# Side-chain replacements in an antibody Fv against ribosomal protein uL18

The target is uL18, a protein of the large ribosomal subunit, from Bifidobacterium longum. The site spans several β-strands, their adjoining loops and one side of a helix.

Target sequence: MSVAILGKGKKVALKRRHARIRKRISGTPERPRLVVTRSNRHMVAQVVDDTKGITLVSASTLQADFAGFEGTKTEAAKKVGELIAEKAKAAGITAVVFDRGGNKYTGRVAAVADGAREGGLAL

Starting Fv: VH: EVTLKESGPALVKPTQTLTLTCTFSGFSLTITGTGVGWIRQPPGKALEWLANIGGSDGKSYNPSLKNRLTISKDTSKNQVVLTMTNMDPVDTATYYCARYYLDAFDVWGQGTMVTVSS VL: DIQMTQSPSSLSASVGDRVTITCLASEDIYNMLAWYQQKPGKAPKLLIYAAGNLQSGVPSRFSGSGSGTDYTLTISSLQPEDFATYYCQQSFLSELTFGGGTKVEIK

Predicted starting complex, target first:
């Protein structure tokens, strides 16, 4: 008995949206791609050099930097943006192309972008 | 140049509390993105992470040991202190402190051997 | 808690061999993974951070790759000084975990 694939609707739709965005958005060494992944548990931001297929820096709401954090999920997302900007600058990266990872540009995803911009990344 | 050095007793009796001090130089624990962690290694065994403390005073502990561990810092002395209660012979290990920077332990102390026996 | 499973636990290889060590995370760690080398009686040394970034001063024969849950350390041409134990470590959670280690012995 094979198990039917569950979650066909939202998960399949998210993958399709992410794939379409990826076709229009590609990072370079000079302007890497800042991608955001969101789940119920956490928010992750990654800076990716698509020409080499490597992640240069990452930040998430689950890291030690958030130990003892007492803010809203949106405030935590903004802090992820600030943190990824700090890590990017330490790695010599000043500008990125934003990729919302197939997520809608709302609330927490927008807060990551705002935090990155306030941290000095050109988006 | 970044350096770290562990200090504390070489021998501890069972049930006693271990206090280890990490004295560091070449960086500051007052800013975000930098931290100090403690890692131990029983003879011939794998590395086991114990605790981290960051510049924002955020602390994290190994969940299996968190009831026995306390980490603190004194930034005026460039020191991090680890306390581990109720020591047991299985806790015999080399204890390291290391700088946590950009999501990795990039500089390590030389380690200090702690033996727990009667 | 994220479990890090390293394989193999040990291996023997000849000078010049290509050596591959794997690290499997129990859930996605988003490339927040480091590799360390430890020689007997010495403290560990950082080799690779963020899954694929070579630490300064580390020979270019070392490389890291992978994504999601599957990560690999590769030594392209094993040298006598590469006799050591290698550890991976995730930093995605604030509760950090190391892999069990891989001992590399020179034949």

All structures and binding effects described here are computed, not measured in a laboratory. Residues are numbered sequentially along each chain, without an antibody numbering scheme.

At the start, CDR-L1 lies against the target's strands, and CDR-L3 follows the loop around target Leu62. In CDR-H3, heavy-chain Leu102 rests on the helix, while heavy-chain Asp103 forms a salt bridge with target Lys87 and a hydrogen bond with target Gln63.

## Glutamine in place of light-chain Tyr30

When glutamine replaces Tyr30 in CDR-L1, predicted binding holds steady, and the parent sequence stands. The tyrosine packs against target Val44 and Gln46, with backbone hydrogen bonds to Gln46 and Ser58. Glutamine bonds to the same pair but lies against target Met1 in a shifted pose. New heavy-chain hydrogen bonds may offset the light-chain contacts lost in that shift.

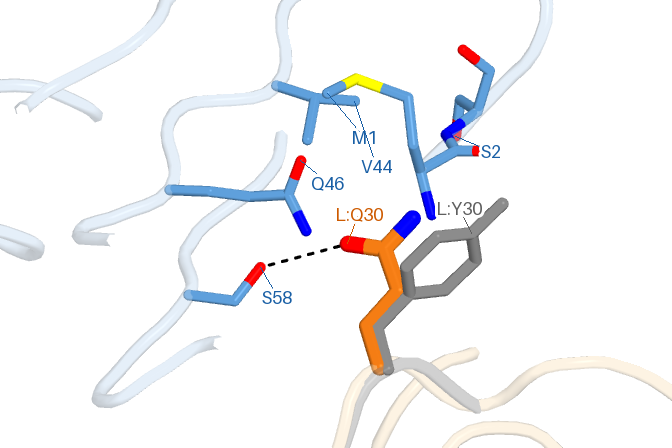
Glutamine (orange) in place of light-chain Tyr30 (gray), with the old binder laid onto the new pose and target Met1, Val44, Gln46 and Ser58 in blue. The close-ups each come from a single predicted structure, whose polar contacts are dashed; the discussion ignores those that don't recur across predictions.

## Tryptophan in place of light-chain Tyr30

With tryptophan in place of Tyr30, computed binding stays put, so tyrosine remains. The larger ring keeps target Val44 and trades packing on Gln46 for Thr37. Both backbone hydrogen bonds survive, and the extra aromatic surface seems to add little.

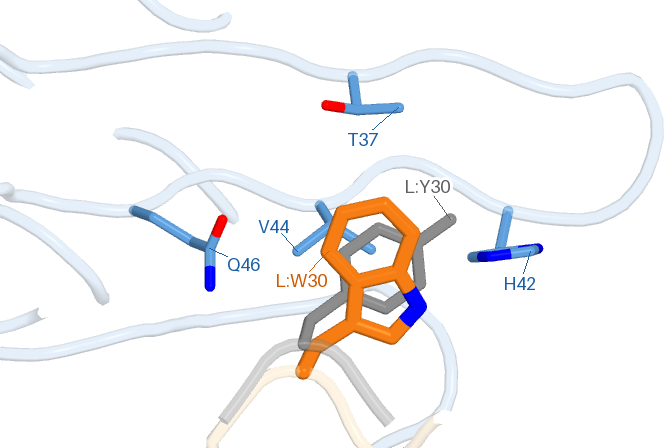
Tryptophan in place of light-chain Tyr30, beside target Thr37, His42, Val44 and Gln46.

## Tyrosine in place of light-chain Ser94

Taken alone, tyrosine in place of Ser94 is predicted to bind less tightly than the parent sequence, and is dropped. This CDR-L3 serine touches target Ala64 and shares a main-chain hydrogen bond with Leu62. Tyrosine keeps both and adds target Gln63, but heavy-chain Leu102 loses target Lys87, and light-chain Tyr30 loses its bond to target Ser58. Fitting a ring here may unsettle the rest of the interface.

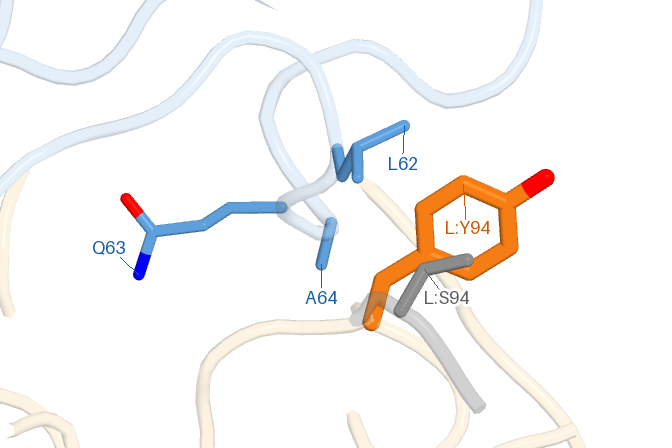
Tyrosine in place of light-chain Ser94, with target Leu62, Gln63 and Ala64.

## Tryptophan in place of heavy-chain Ser60, methionine in place of light-chain Ser94

Tryptophan in place of heavy-chain Ser60, together with methionine in place of light-chain Ser94, is expected to impair binding, and neither is kept. In CDR-H2, Ser60 only grazes target Ala64, whereas tryptophan presses against it. Methionine reaches target Ala64 and Ala67 but gives up the main-chain bond to Leu62. Crowding around this loop is plausible, though the two effects cannot be separated.

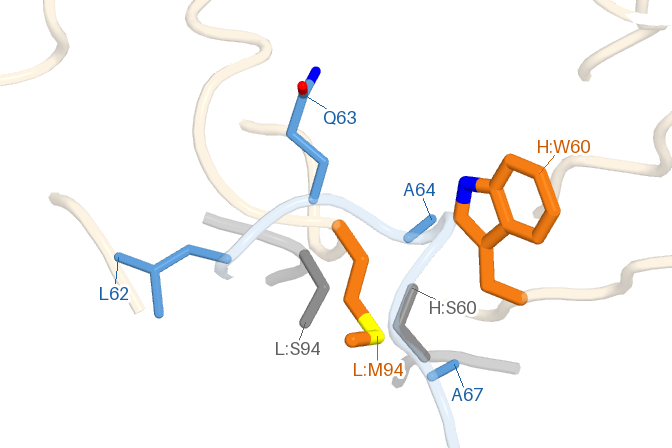
Tryptophan in place of heavy-chain Ser60 and methionine in place of light-chain Ser94, around target Leu62, Gln63, Ala64 and Ala67.

## Methionine in place of light-chain Phe92

When methionine replaces Phe92 in CDR-L3, predicted binding improves slightly, and this variant becomes the parent sequence. Both side chains lie against target Ser60 and Leu62, but the methionine variant adds a backbone hydrogen bond to Ser60. A flexible side chain may let the main chain settle better than a rigid ring does. Elsewhere, heavy-chain Thr32 gains a hydrogen bond to target Glu86.

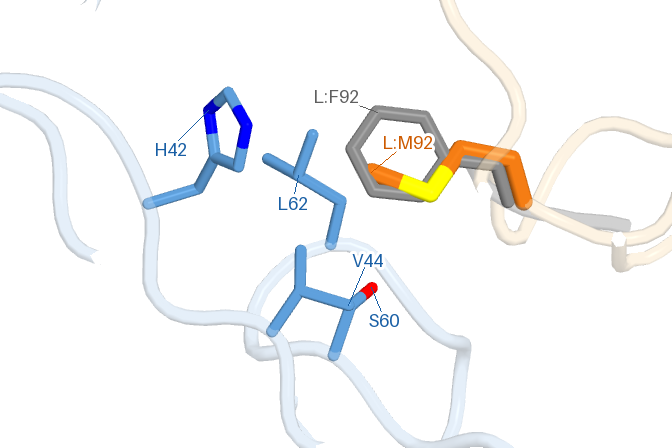
Methionine in place of light-chain Phe92, near target His42, Val44, Ser60 and Leu62.

## Asparagine in place of heavy-chain Thr32

With asparagine in place of Thr32 in CDR-H1, modelled binding is about the same, and threonine stays. Either polar side chain hydrogen-bonds to Glu86 on the target helix. Asparagine also packs against that glutamate, to no evident benefit.

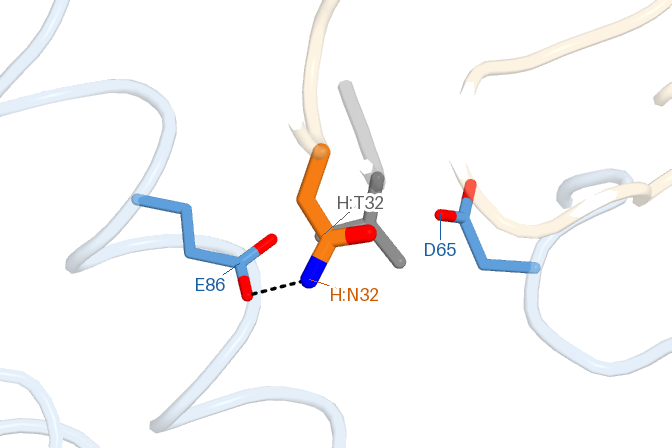
Asparagine in place of heavy-chain Thr32, with target Asp65 and Glu86.

## Leucine in place of heavy-chain Ser60

On its own, leucine in place of Ser60 gives weaker predicted binding than the parent sequence, and is set aside. Like tryptophan, it turns a glancing contact with target Ala64 into real packing. Backbone hydrogen bonds appear elsewhere, while light-chain Ser94 loses its contact with target Gln63. These changes do not clearly explain the decline, although both variants with a large hydrophobic residue here fare worse.

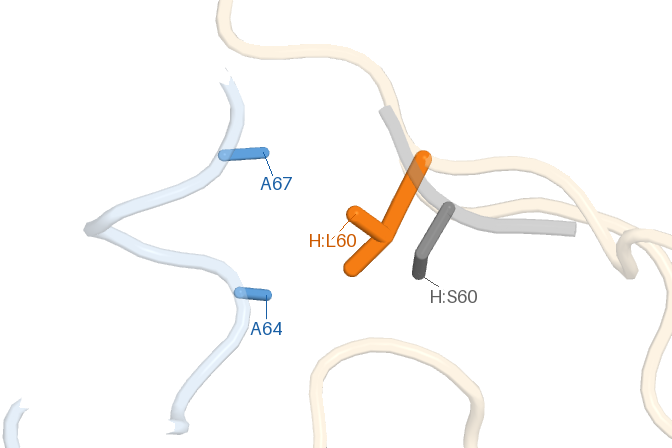
Leucine in place of heavy-chain Ser60, beside target Ala64 and Ala67.

## Proline in place of heavy-chain Thr32, alanine in place of light-chain Ser94

Proline in place of heavy-chain Thr32, combined with alanine in place of light-chain Ser94, is expected to improve binding, and both enter the parent sequence. Proline rests against target Glu86, giving up threonine's hydrogen bond. Alanine preserves serine's main-chain bond to target Leu62 and its packing on Gln63 and Ala64. Proline may stiffen CDR-H1, and alanine may spare the cost of burying a hydroxyl, but the contacts do not explain the gain and neither replacement can be credited alone.

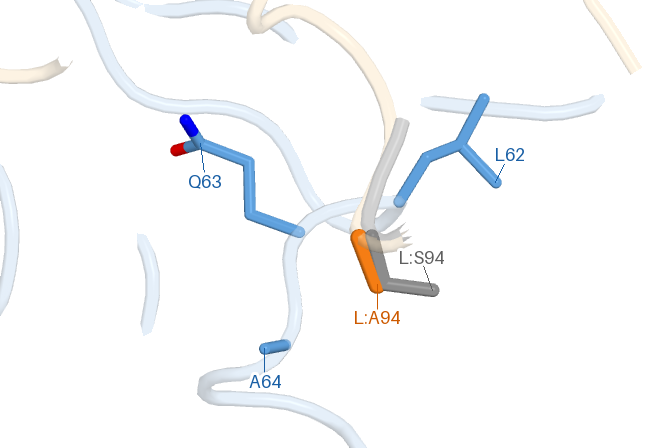
Alanine in place of light-chain Ser94, against target Leu62, Gln63 and Ala64.

## Phenylalanine in place of light-chain Tyr30

When phenylalanine replaces Tyr30, computed binding holds steady, and the parent sequence is unchanged. The tyrosine by now touches target His42 and hydrogen-bonds to it. Phenylalanine loses both interactions, but keeps target Thr37, Val44 and the backbone bonds, and adds packing on Gln46. The hydroxyl looks dispensable.

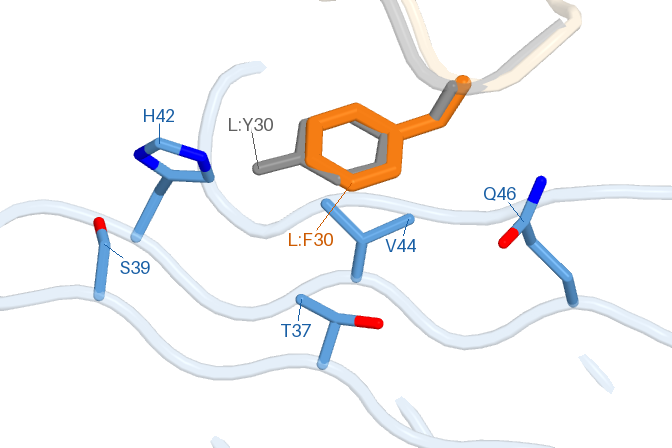
Phenylalanine in place of light-chain Tyr30, among target Thr37, Ser39, His42, Val44 and Gln46.

## Asparagine in place of light-chain Ala50

With asparagine in place of Ala50 in CDR-L2, predicted binding stays put, and alanine is retained. Alanine scarcely reaches target Thr55 and Leu56, whereas asparagine hydrogen-bonds to the Leu56 backbone. That bond may only repay the cost of stripping water from the amide. A salt bridge between light-chain Glu27 and target Arg41 is also lost.

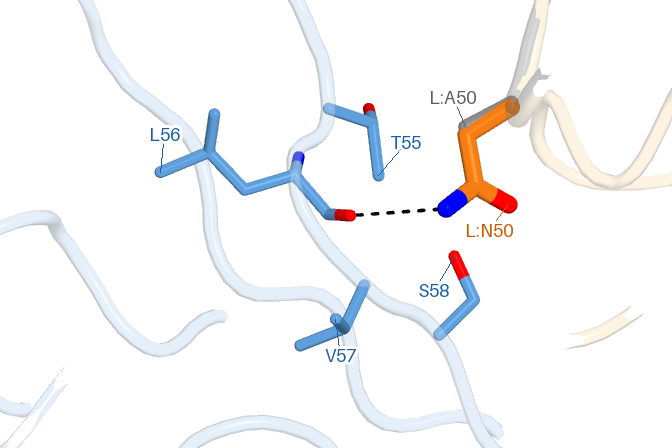
Asparagine in place of light-chain Ala50, alongside target Thr55 through Ser58.

## Serine in place of light-chain Asn31

Taken alone, serine in place of Asn31 is predicted to bind about as tightly as the parent sequence, and is not adopted. It keeps the contact with target Thr55 but loses asparagine's hydrogen bond to Gln46. Neighbouring light-chain Tyr30 gains packing on that glutamine, which may compensate.

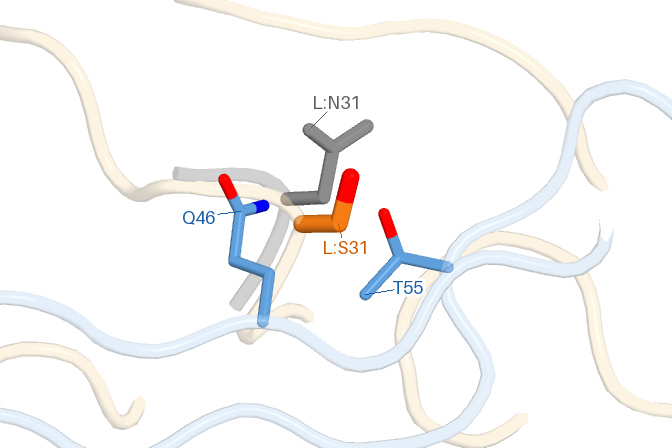
Serine in place of light-chain Asn31, with target Gln46 and Thr55.

## Arginine in place of heavy-chain Pro32

Arginine in place of Pro32 makes no appreciable difference to modelled binding, so proline stays. Arginine keeps the packing on target Glu86 and adds a salt bridge to it, while the one from light-chain Glu27 to target Arg41 disappears. Ordering and desolvating a long charged side chain may cost as much as the new pair returns.

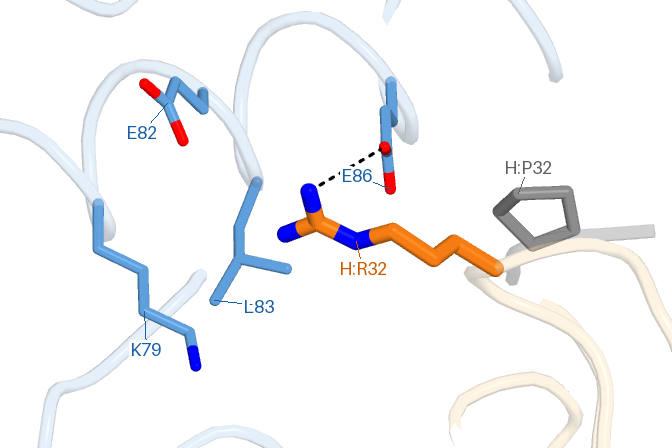
Arginine in place of heavy-chain Pro32, near target Lys79, Glu82, Leu83 and Glu86.

## Serine in place of heavy-chain Pro32

When serine replaces Pro32, predicted binding again holds steady, and proline remains. Serine touches target Glu86 as proline does and also hydrogen-bonds to it, while light-chain Asn31 loses target Thr55. With proline, arginine and serine so alike in outcome, this position appears tolerant, and loop stiffening looks unimportant.

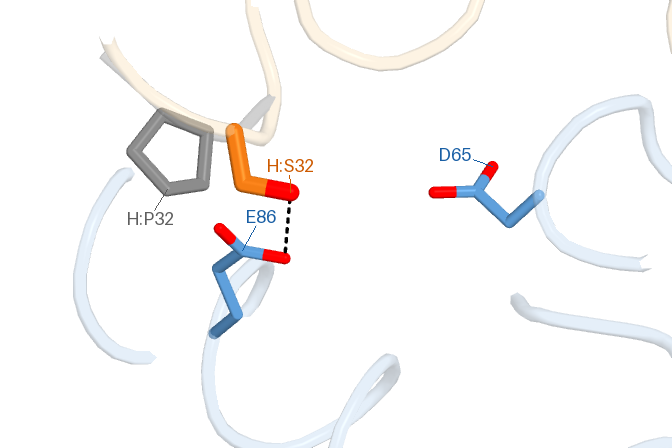
Serine in place of heavy-chain Pro32, with target Asp65 and Glu86.

## Tryptophan in place of light-chain Tyr30, phenylalanine in place of light-chain Met92

With tryptophan in place of Tyr30 and phenylalanine in place of Met92, computed binding goes down, and the pair is dropped. Tryptophan keeps target Thr37 and Val44 but loses His42 and the backbone bond to Ser58. Phenylalanine touches target Leu62, giving up methionine's packing on His42 and Ser60 and the backbone bond to Ser60. The earlier single replacements suggest that losing methionine contributes, and two large rings near target His42 may also fit poorly together.

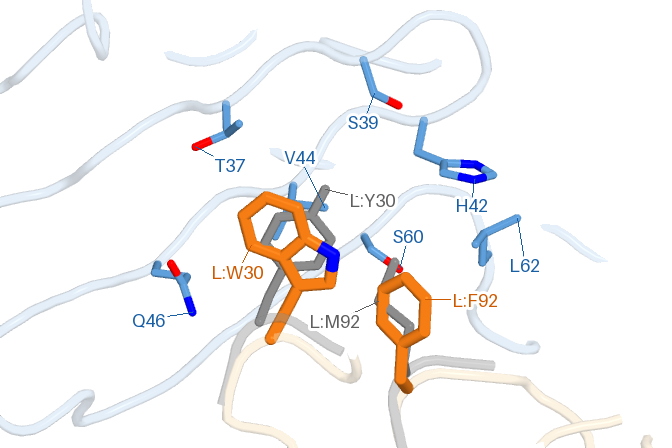
Tryptophan in place of light-chain Tyr30 and phenylalanine in place of light-chain Met92, with target Thr37, His42, Val44, Ser60 and Leu62.

## Threonine in place of light-chain Leu93

On its own, threonine in place of Leu93 is predicted to bind more tightly than the parent sequence, and is carried forward. Both residues lie against target Leu62, so the direct contact does not explain the gain. Light-chain Met92 now reaches target Val44, hinting that the smaller, β-branched neighbour helps seat CDR-L3. The gain comes although light-chain Glu27 loses target Arg41 and light-chain Met32 loses target Gln63.

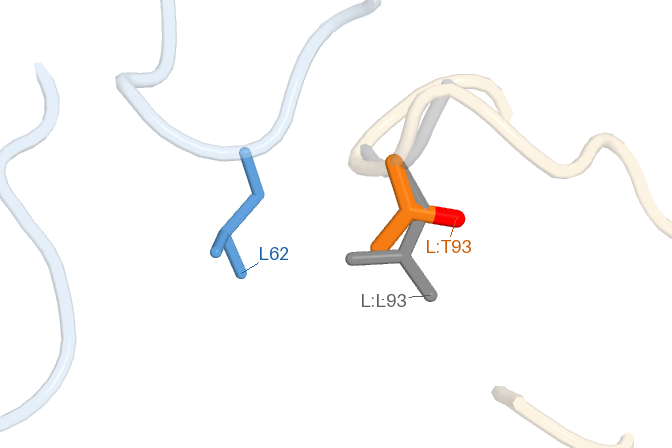
Threonine in place of light-chain Leu93, against target Leu62.

## Tyrosine in place of heavy-chain Leu102

Tyrosine in place of Leu102 is expected to impair binding, and leucine is kept. Leucine covers Lys87, Ala90 and Ala91 on the target helix. Tyrosine loses Ala91, and CDR-L1 loses its bond to target Ser58 and its packing on Thr55. This small alanine patch seems better suited to a compact aliphatic side chain than to a long ring with a polar tip.

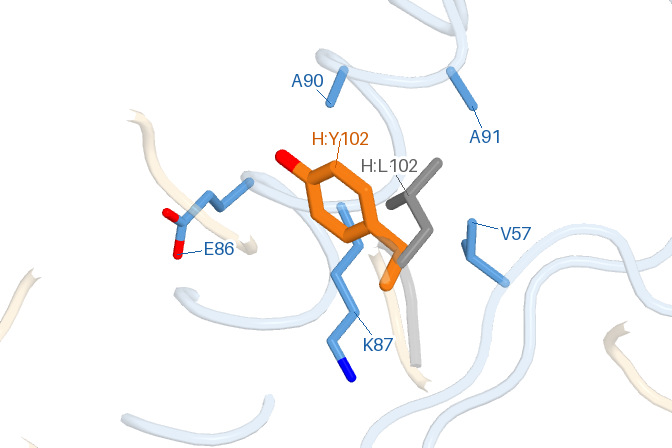
Tyrosine in place of heavy-chain Leu102, with target Val57, Glu86, Lys87, Ala90 and Ala91.

## Phenylalanine in place of light-chain Tyr30, with light-chain Thr93 present

When phenylalanine replaces Tyr30 in this newer parent sequence, predicted binding holds steady, and tyrosine stays. The hydrogen bond to target His42 gives way to packing, while the contacts with Thr37, Val44 and Gln46 and both backbone bonds persist. Once more the hydroxyl seems to count for little.

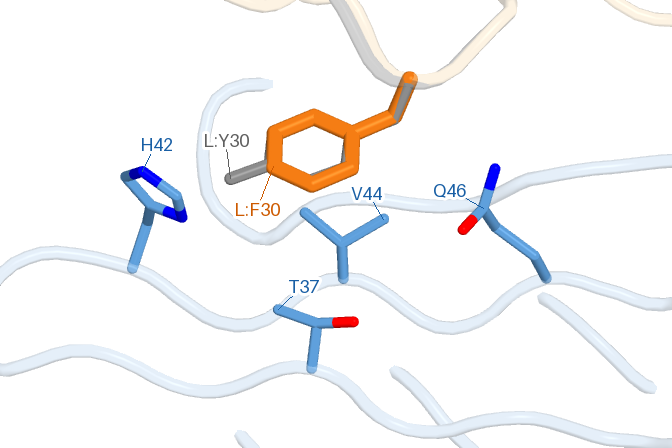
Phenylalanine in place of light-chain Tyr30, beside target Thr37, His42, Val44 and Gln46.

## The resulting design

The best design of the series carries heavy-chain Pro32 and light-chain Met92, Thr93 and Ala94. It is predicted to bind far better than the start, and its interface is modelled with confidence.

Final Fv: VH: EVTLKESGPALVKPTQTLTLTCTFSGFSLTIPGTGVGWIRQPPGKALEWLANIGGSDGKSYNPSLKNRLTISKDTSKNQVVLTMTNMDPVDTATYYCARYYLDAFDVWGQGTMVTVSS VL: DIQMTQSPSSLSASVGDRVTITCLASEDIYNMLAWYQQKPGKAPKLLIYAAGNLQSGVPSRFSGSGSGTDYTLTISSLQPEDFATYYCQQSMTAELTFGGGTKVEIK

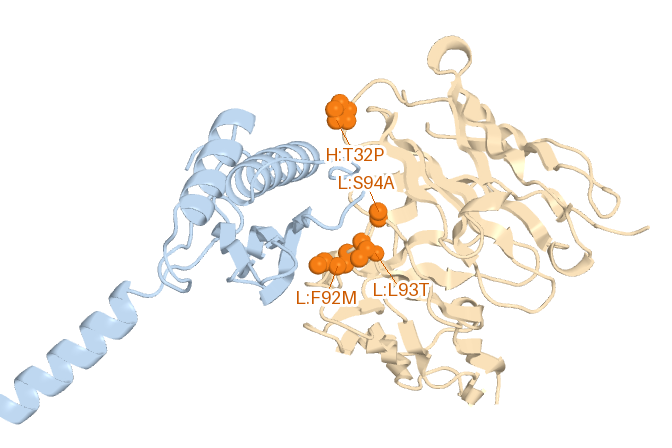
The whole final complex, with the target in pale blue, the binder in pale orange and the side chains that differ from the start as orange spheres.

## What uL18 wants from a binder

Along target Ser60 to Ala64, the predictions favor a CDR-L3 that makes backbone hydrogen bonds and carries modest side chains. In the light chain, that means flexible methionine at 92, threonine over leucine at 93, and a small residue such as alanine at 94.

On the strands, light-chain position 30 supplies packing and backbone bonds to target Gln46 and Ser58. Tyrosine and phenylalanine serve equally well, and in the starting design so do tryptophan and, with a shifted pose, glutamine. On the helix, the predictions favor leucine over tyrosine at heavy-chain 102. Beside it, heavy-chain Asp103 holds target Lys87 and Gln63, though it is never varied. Heavy-chain 32 accepts quite different side chains opposite target Glu86.

The predictions disfavor bulk near target Ala64, whether from light-chain 94 or heavy-chain 60, and the pairing of light-chain Trp30 with Phe92 in place of Tyr30 with Met92. An extra hydrogen bond or salt bridge from light-chain 50 or heavy-chain 32 brings no computed gain by itself.